Client: The target is guanosine-3',5'-bis(diphosphate) 3'-pyrophosphohydrolase / GTP pyrophosphokinase, or (p)ppGpp synthetase II, from Alphaproteobacteria.

Target sequence: MTHHDTLRRITEAFDFAAKVHSGQTRKGHAAEPYVNHVADVAARLARSPHATETTVIAAILHDTVEDTDHSIEEIAARFGAEVAAYVAEVTDDSTLDRAEQRRRQVEDAAHKSDGAKRIKLADKASNLTALAESPPHFWDIGRKRDYLAWARAVAEGLRGVDPVLERDFDEAAQRAEKALGL

Starting minibinder: SIDEEFEELLEDLSDHLTPEQLKLLLKILIPYFANQNGDFFPFDEERFERRVDRFIRRFARRRRRR

Backbone model:
């Protein structure tokens, strides 16, 4: 794999994600473009010595199927089966309500592939950093605290896979804890 | 060399990316390639931000000359 080929594939994935999330914003008061979230997740993942081209691409694309008109089949056709498999592992079942989706994330965490575990650690770290710095403006404190507790429960199933990403998650969780008065 | 390869690729694809989006992409690529070359962090955020900002300034100047 050449540096040029890797640059091309990652850049193409980012361009695709930027198009898919065009006009989509994050829930905090800053209303940042949603592409900032996927970039943060991929950047956190990229700091791991275990990061691969396919896990970085999957992190960029991890929300491109959930609640969109795009499909896992499209991801596989554009970016390959391994990328699509990771995206599928981190996409919630849209037929379930929110409470069931959250419970499933806790129950299933330990059974995910190592790549999906790494993506999920980076995703939760990004979300907890946002919770500390620019929380969803319509959430009360109890809902924010419940989110932190839930993210920690999911992360327990992800332990043992990547010390760098686990430390990053723990630091994000500590920052959120402080911001929430805990 | 990575700067040159990246700039050539981005010129081919860049009609779709703003300078802000290019900064985000570089925040992914630089640590990724640092790890692939055997450079194990500690991550120096200030040094990283300066590298990203320099790269974006070079890219913006090249687009204006077109």
């Amino acid at each position: 794999m050449t540096h040029h080929d890797t640059l091309r594939r990652i850049t193409e994935a980012f361009d695709f994600a930027a198009k898919v999330h065009s006009g989509q914003t994050r829930k905090g008061h800053a209303a940042e473009p949603y592409v900032n979230h996927v970039a943060d997740v991929a950047a956190r993942l990229a700091r791991s010595p275990h990061a691969t081209e396919t896990t970085v691409i999957a992190a960029i694309l991890h929300d491109t199927v959930e609640d969109t008109d795009h499909s896992i089949e499209e991801i596989a056709a554009r970016f390959g089966a391994e990328v699509a498999a990771y995206v599928a592992e981190v996409t919630d079942d849209s037929t379930l309500d929110r409470a069931e989706q959250r419970r499933r994330q806790v129950e299933d965490a330990a059974h995910k592939s190592d790549g999906a575990k790494r993506i999920k650690l980076a995703d939760k770290a990004s979300n907890l950093t946002a919770l500390a710095e620019s929380p969803p403006h319509f959430w009360d404190i109890g809902r924010k605290r419940d989110y932190l507790a839930w993210a920690r429960a999911v992360a327990e199933g992800l332990r043992g896979v990547d010390p760098v990403l686990e430390r990053d998650f723990d630091e994000a969780a500590q920052r959120a804890e402080k911001a929430l008065g805990l | 060399s990575i700067d040159e390869e990246f700039e050539e690729l981005l010129e081919d694809l860049s009609d779709h990316l703003t300078p802000e989006q290019l900064k985000l992409l570089l925040k992914i690529l630089i640590p990724y390639f640092a790890n692939q070359n055997g450079d194990f962090f500690p991550f120096d955020e200030e040094r990283f931000e300066r590298r990203v900002d320099r790269f974006i300034r070079r890219f913006a100047r090249r687009r204006r000359r077109r």

Consultant: All structures and outcomes here are computed predictions, and no experiment confirms them.

Client: What does p.Leu25Ala + p.Asn35Tyr + p.Phe40Tyr do to the binder?

Consultant: Leu25 rests on target Thr11 and Phe14, Asn35 hydrogen-bonds to the target backbone at Ala46, Arg47 and Ser48, and Phe40 has no lasting contact. The variant is predicted to bind far worse than the start, with no reliable placement. Alanine may leave a gap beside Phe14, though any of the replacements could be responsible.

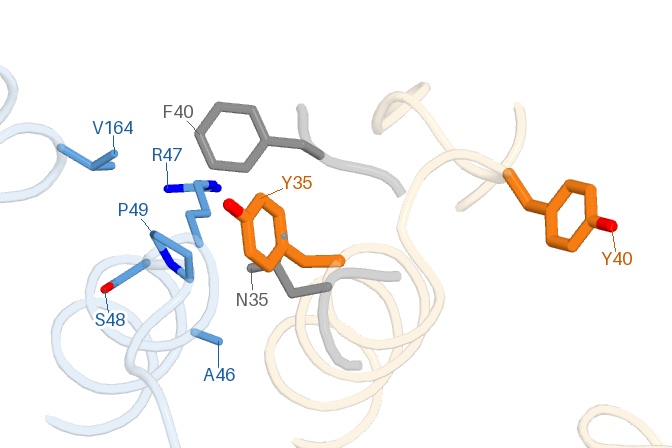
Binder p.Asn35Tyr + p.Phe40Tyr near target Ala46 to Pro49, with old side chains gray, new ones orange and target residues blue. In every panel, a dashed line is a polar contact in that particular model; the discussion ignores those that don't recur across predictions.

Client: And p.Lys27Trp + p.Tyr32Ile + p.Phe33Tyr?

Consultant: On the binder's second helix, Lys27 grazes target Ala43. Tyr32 sits among target Thr6, Ile10, Ala51, Thr52 and Val56, bonding to the Glu53 backbone, while Phe33 covers target His3, Thr6 and Leu7. Predicted binding is far worse, and the geometry is uncertain. Isoleucine probably cannot fill the space of an aromatic ring.

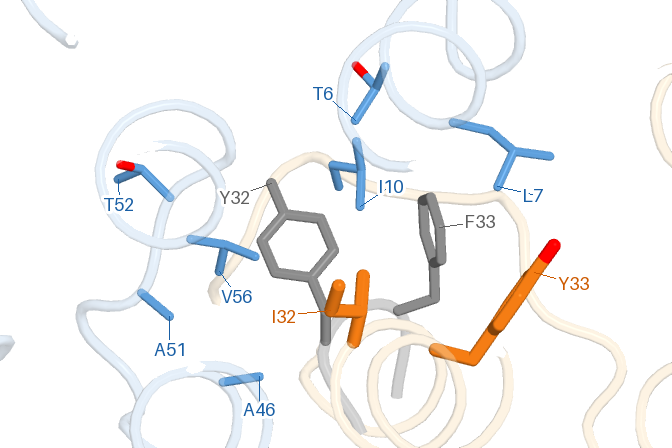
Binder p.Tyr32Ile + p.Phe33Tyr beside target Thr6, Leu7, Ile10 and Val56.

Client: How about p.Leu10Phe + p.Leu25Pro + p.Ile28Leu?

Consultant: Leu10 brushes target Thr11, Leu25 meets Thr11 and Phe14, and Ile28 nestles among target Phe14, Ala39, Ala42, Ala43 and Ile60. This step is predicted to bind much worse and yields no trustworthy complex. Proline lacks the backbone hydrogen a helix needs, so it may distort the second helix.

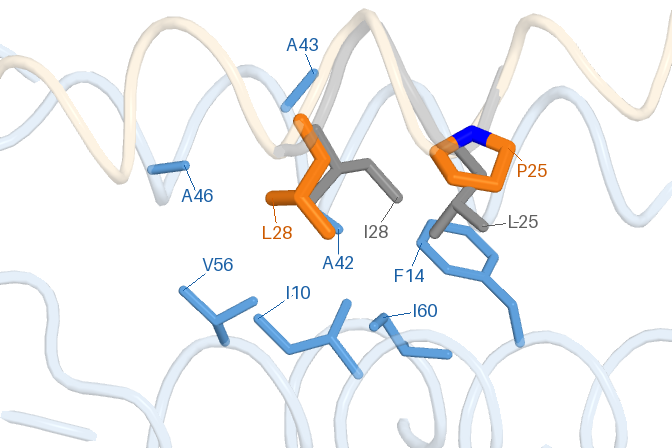
Binder p.Leu25Pro + p.Ile28Leu facing target Phe14, Ala42, Ala43 and Ile60.

Client: What comes of p.Gln21Glu + p.Ile28Tyr + p.Tyr32Ile?

Consultant: Gln21 leans on target Phe14, while Ile28 and Tyr32 occupy the patches around target Ala42 and Val56. The design is predicted to bind far worse, without a dependable pose. Tyrosine could crowd the first patch while isoleucine underfills the second.

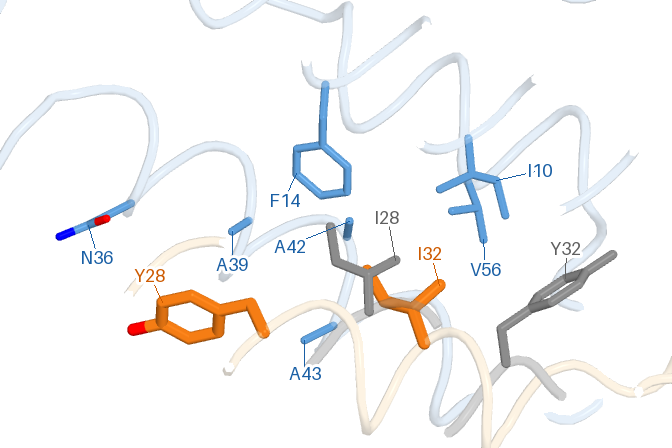
Binder p.Ile28Tyr + p.Tyr32Ile near target Ile10, Phe14, Ala42 and Val56.

Client: And p.Leu24Pro + p.Ile28Val + p.Tyr32Gln?

Consultant: Leu24 touches target Phe14, Asn36 and Ala39, on the same helical face that carries Ile28 and Tyr32 into their patches. Much worse binding is predicted, and no placement is convincing. A proline in the helix and the loss of nonpolar bulk are both plausible causes.

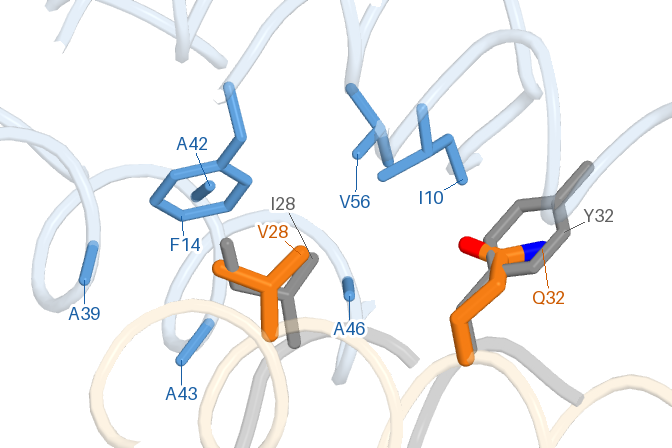
Binder p.Ile28Val + p.Tyr32Gln with target Ile10, Phe14, Ala42 and Val56.

Client: What about p.Gln21Trp + p.Tyr32Lys + p.Phe40Asp?

Consultant: Gln21 borders target Phe14, Tyr32 lies against target Ile10 and Val56, and Phe40 has no regular partner. This is predicted to bind far worse, so the start remains the current lead. The new contacts are unclear, but burying lysine's charge among nonpolar side chains would probably be costly.

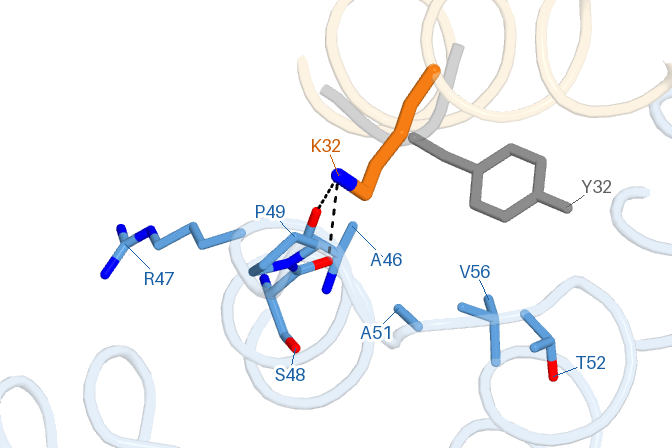
Binder p.Tyr32Lys near target Ala46, Ala51, Thr52 and Val56.

Client: How does p.Leu13Tyr + p.Glu20Gln + p.Leu25Val fare?

Consultant: Leu13, on the first helix, touches target Thr11, Leu25 meets Thr11 and Phe14, and Glu20 has no lasting contact. The variant is predicted to bind better and becomes the current lead. Tyr13 adds target Asp15, Val25 keeps leucine's partners, and Gln20 stays free. Binder Ile2 also gains target His3, and binder Glu5 gains His4 and Leu7. Tyrosine's reach and polar tip may suit the edge of the site, although its effect is not isolated.

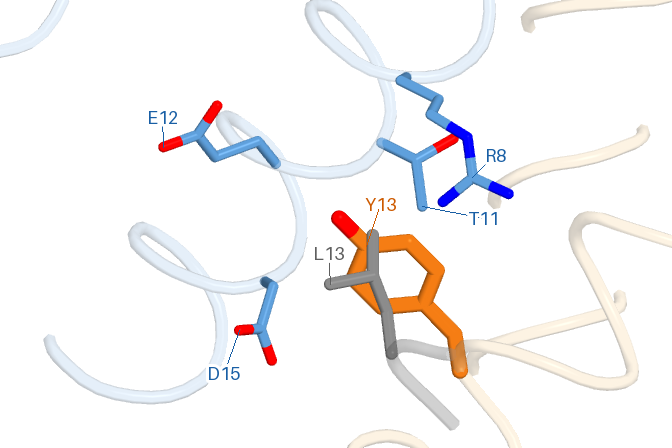
Binder p.Leu13Tyr beside target Arg8, Thr11, Glu12 and Asp15.

Client: On that lead, what does p.Tyr32Phe + p.Phe33Trp + p.Asn35Ser do?

Consultant: Tyr32 bonds to the target's Glu53 backbone, Phe33 covers target His3, Thr6 and Leu7, and Asn35 bonds to the target backbone from Ala46 to Ser48. Predicted binding is better, and all three replacements carry forward. Phe32 keeps the pocket without the hydrogen bond, Trp33 touches only His3, and Ser35 bonds only to Ala46. Binder Leu24 gains target Val35, while the packing just gained by Ile2 and Glu5 disappears. These mostly reduced contacts do not explain the improvement.

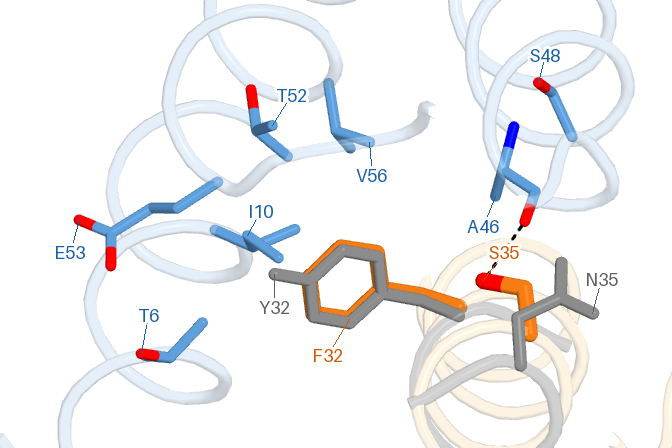
Binder p.Tyr32Phe + p.Asn35Ser among target Ile10, Ala46, Ser48, Glu53 and Val56.

Client: And p.Glu5Ser + p.Tyr13Phe + p.Phe32Gln?

Consultant: In the current lead, Glu5 hydrogen-bonds to target His3, Tyr13 lies along target Thr11, Glu12 and Asp15, and Phe32 fills the pocket by Ile10. This step is predicted to bind far worse, with no reliable pose. Glutamine is probably a poor substitute for the buried ring, though the other replacements may contribute.

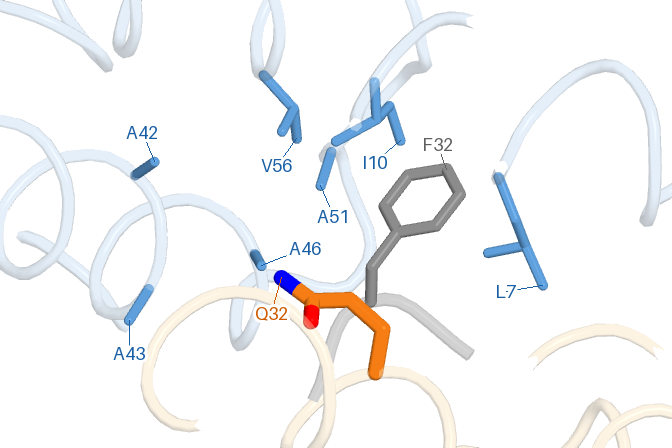
Binder p.Phe32Gln, laid onto the earlier design's pose, near target Ile10, Ala51 and Val56.

Client: What happens with p.Glu5Ala + p.Leu9Gly + p.Ile28Thr?

Consultant: Glu5 bonds to target His3, Leu9 rests on target Leu7 and Arg8, and Ile28 contacts target Phe14, Ala39, Ala42 and Ile60. The prediction is for much worse binding and an uncertain complex. Glycine may loosen the first helix, and threonine would bring a hydroxyl into a nonpolar patch.

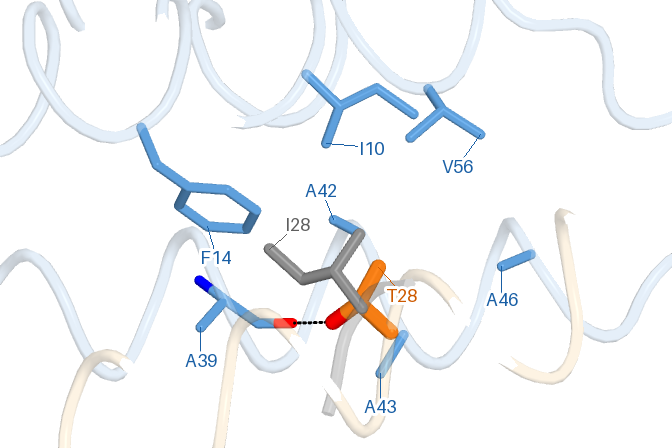
Binder p.Ile28Thr facing target Phe14, Ala39, Ala42 and Ala43.

Client: How about p.Tyr13Asn + p.Leu24His + p.Phe43Asp?

Consultant: Tyr13 meets target Thr11, Glu12 and Asp15; Leu24 meets target Phe14, Val35, Asn36 and Ala39; and Phe43, in a loop, leans on target Arg47. The variant is predicted to bind far worse. The binder shifts, with Asn13 now bonding to target His4 and touching Leu7. His24 keeps Phe14 and Ala39 and bonds to Asn36, but Asp43 loses Arg47, and the salt bridge from binder Asp12 to target Arg8 breaks. Removing both aromatic side chains may let the binder slide.

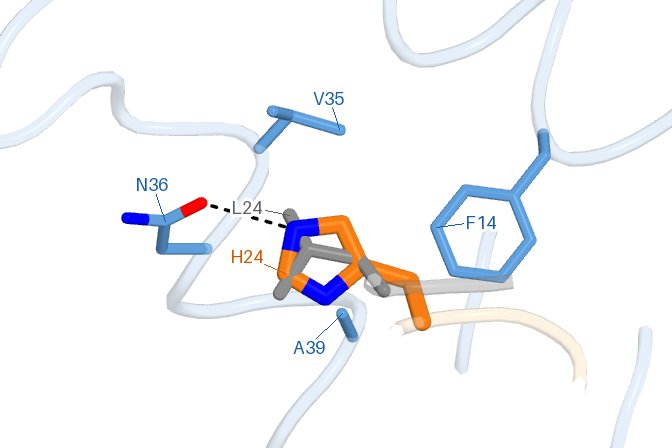
Binder p.Leu24His beside target Phe14, Val35, Asn36 and Ala39.

Client: And p.Leu9Thr + p.Phe40Ile + p.Glu46Ala?

Consultant: Leu9 touches target Leu7 and Arg8, Phe40 now touches target Pro49, and binder Glu46 has no steady partner. This is predicted to bind about equally well, so the current lead stays. Thr9 meets target Leu7 and Thr11, Ile40 leaves Pro49, and binder Glu5 gains target His4. The Pro49 contact seems dispensable.

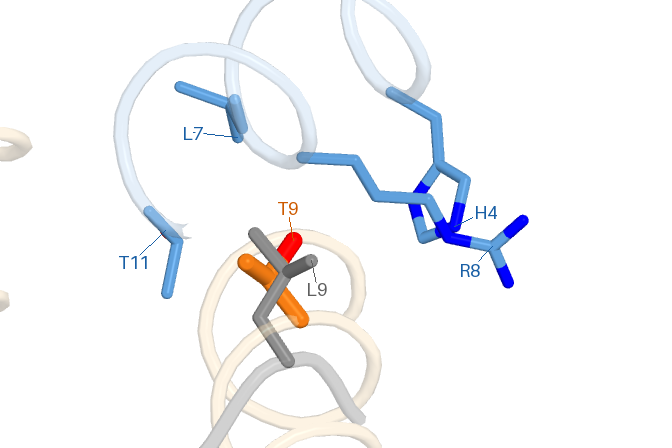
Binder p.Leu9Thr near target His4, Leu7, Arg8 and Thr11.

Client: What does p.His16Trp + p.Val25His + p.Ile28Met give?

Consultant: His16 only skims target Asp15 and Lys19, while Val25 and Ile28 flank target Phe14. It is predicted to bind much worse, with no credible placement. Polar histidine and flexible methionine may fit less snugly there than compact, branched side chains.

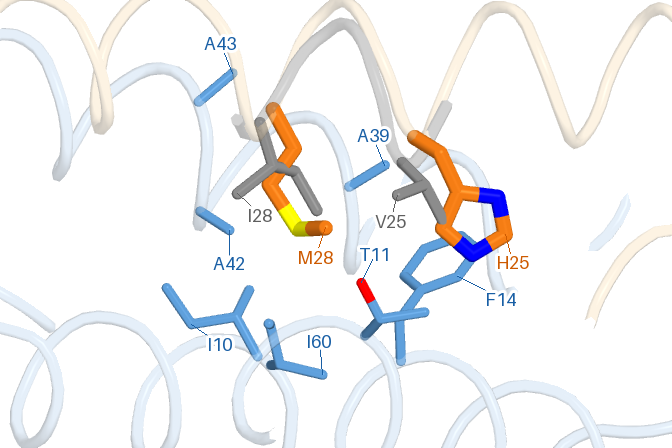
Binder p.Val25His + p.Ile28Met with target Thr11, Phe14, Ala42 and Ile60.

Client: And p.Ile2Leu + p.Leu17Phe + p.Trp33Phe?

Consultant: Ile2 grazes target His3 and Leu7, Leu17 reaches from a loop to target Phe14 and Asp15, and Trp33 rests on His3. The design is predicted to bind worse. Leu2 settles on His3, Phe17 adds target Thr11, and Phe33 adds target Thr6 and Leu7. However, binder Asp12, Leu24 and Ile28 lose target Arg8, Val35 and Phe14, respectively. The bulkier Phe17 might gain its contact at its neighbors' expense.

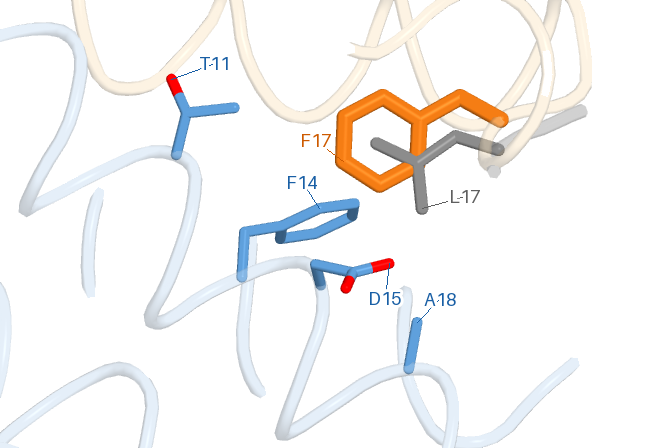
Binder p.Leu17Phe beside target Thr11, Phe14, Asp15 and Ala18.

Client: What about p.Pro31Trp + p.Phe32Tyr + p.Trp33Gln?

Consultant: Pro31 touches target Ala46, Phe32 occupies its pocket, and Trp33 meets target His3. Predicted binding is essentially unchanged, and the current lead is kept. Trp31 adds target Arg47, Tyr32 holds the pocket apart from Ala51, and Gln33 hydrogen-bonds to His3. Binder Ile28 gains target Ala43, while Leu24 loses target Val35. Positions 31 and 33 appear tolerant with a ring retained at 32.

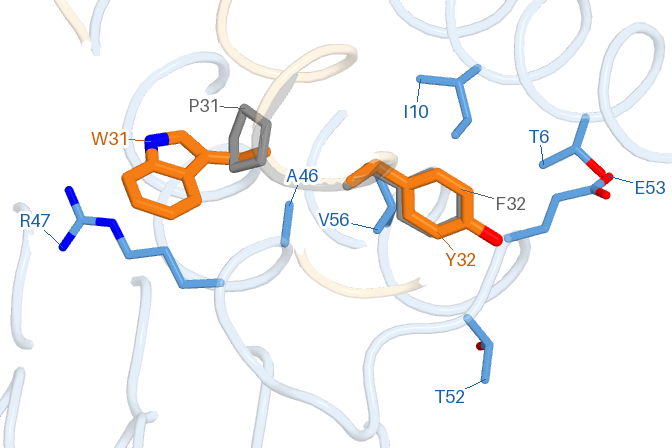
Binder p.Pro31Trp + p.Phe32Tyr near target Ile10, Ala46, Arg47 and Val56.

Client: How does p.Ile2Val + p.Leu24Arg + p.Phe40Arg do?

Consultant: Ile2 brushes target His3 and Leu7, Leu24 sits between target Phe14 and Asn36, and Phe40 meets target Pro49. This step is predicted to bind far worse, leaving the contacts unresolved. Arginine's length and charge may be hard to accommodate at 24.

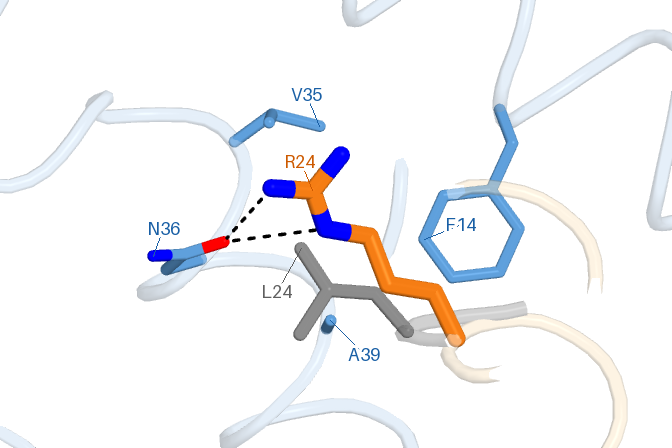
Binder p.Leu24Arg facing target Phe14, Val35, Asn36 and Ala39.

Client: And p.Leu24Gln + p.Pro31Ser + p.Phe40Ile?

Consultant: Leu24 contacts target Phe14, Val35, Asn36 and Ala39, Pro31 touches target Ala46, and Phe40 touches target Pro49. The variant is predicted to bind better and takes over as the current lead. Gln24 keeps all but Val35 and hydrogen-bonds to Asn36, Ser31 retains Ala46, and Ile40 has no lasting contact. Binder Ile28 trades target Ala39 for Ala43, and Ser35 gains a bond to the target's Ser48 backbone. Glutamine may suit this partly polar spot, and removing proline may relax the helix. His24 also bonds to Asn36 in a losing variant, so that bond alone guarantees nothing.

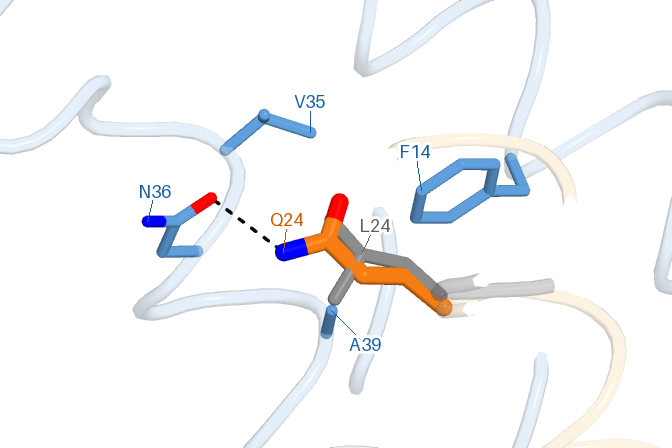
Binder p.Leu24Gln with target Phe14, Val35, Asn36 and Ala39.

Client: What comes of p.Leu22Arg + p.Trp33Phe + p.Gln36Leu?

Consultant: Leu22 has no steady partner, Trp33 rests on target His3, and Gln36 bonds to the target's Ala51 backbone. Far worse binding is predicted, so the current lead stands. Arg22 stays free and Phe33 keeps His3, but Leu36 loses contact. Binder Glu5 also loses its His3 bond, and Gln24 its packing against target Asn36. Leucine's inability to make the Ala51 bond is a plausible cause.

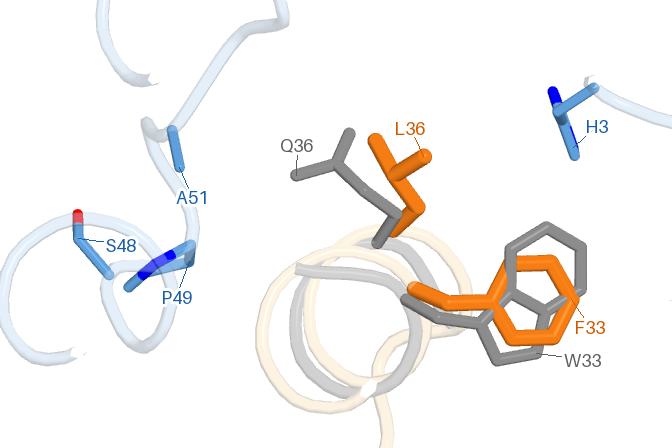
Binder p.Trp33Phe + p.Gln36Leu near target His3, Ser48, Pro49 and Ala51.

Client: Which design is best overall?

Consultant: The current lead, which is predicted to bind far better than the start. It carries p.Leu13Tyr + p.Glu20Gln + p.Leu24Gln + p.Leu25Val + p.Pro31Ser + p.Tyr32Phe + p.Phe33Trp + p.Asn35Ser + p.Phe40Ile.

Its sequence: SIDEEFEELLEDYSDHLTPQQLKQVLKILISFWASQNGDIFPFDEERFERRVDRFIRRFARRRRRR

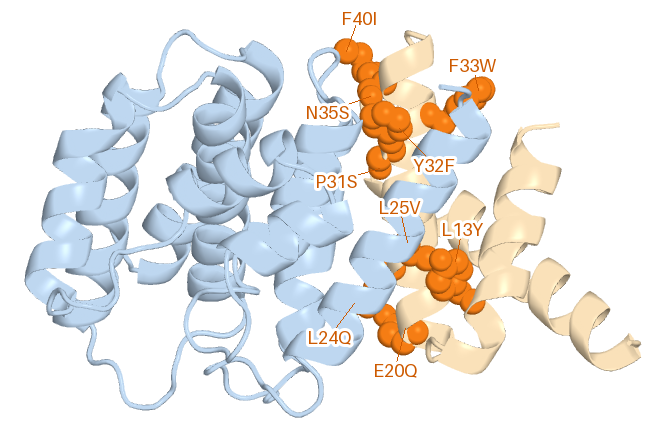
The whole final complex, with the target pale blue, the binder pale orange and side chains that differ from the start as orange spheres.

Client: So what does this target want from a binder?

Consultant: Because replacements come in groups, each preference is an inference. The predictions favor a nonpolar core on the binder's second helix: phenylalanine or tyrosine at 32 against target Ile10 and Val56, isoleucine at 28 against target Phe14, Ala42 and Ile60, and valine or leucine at 25. Binder Phe6, Leu9 and Leu29 cover target Leu7.

Around that core, they favor side chains with polar groups: Tyr13 beside target Asp15, Asp12 paired with target Arg8, Gln24 bonded to target Asn36, and Ser35 and Gln36 bonded to the target backbone between Ala46 and Ala51. Binder positions 31, 33 and 40 allow more variety.

They disfavor designs that lose the ring at 32, replace Ile28 even conservatively, put proline at 24 or 25, or carry arginine at 24 or leucine at 36.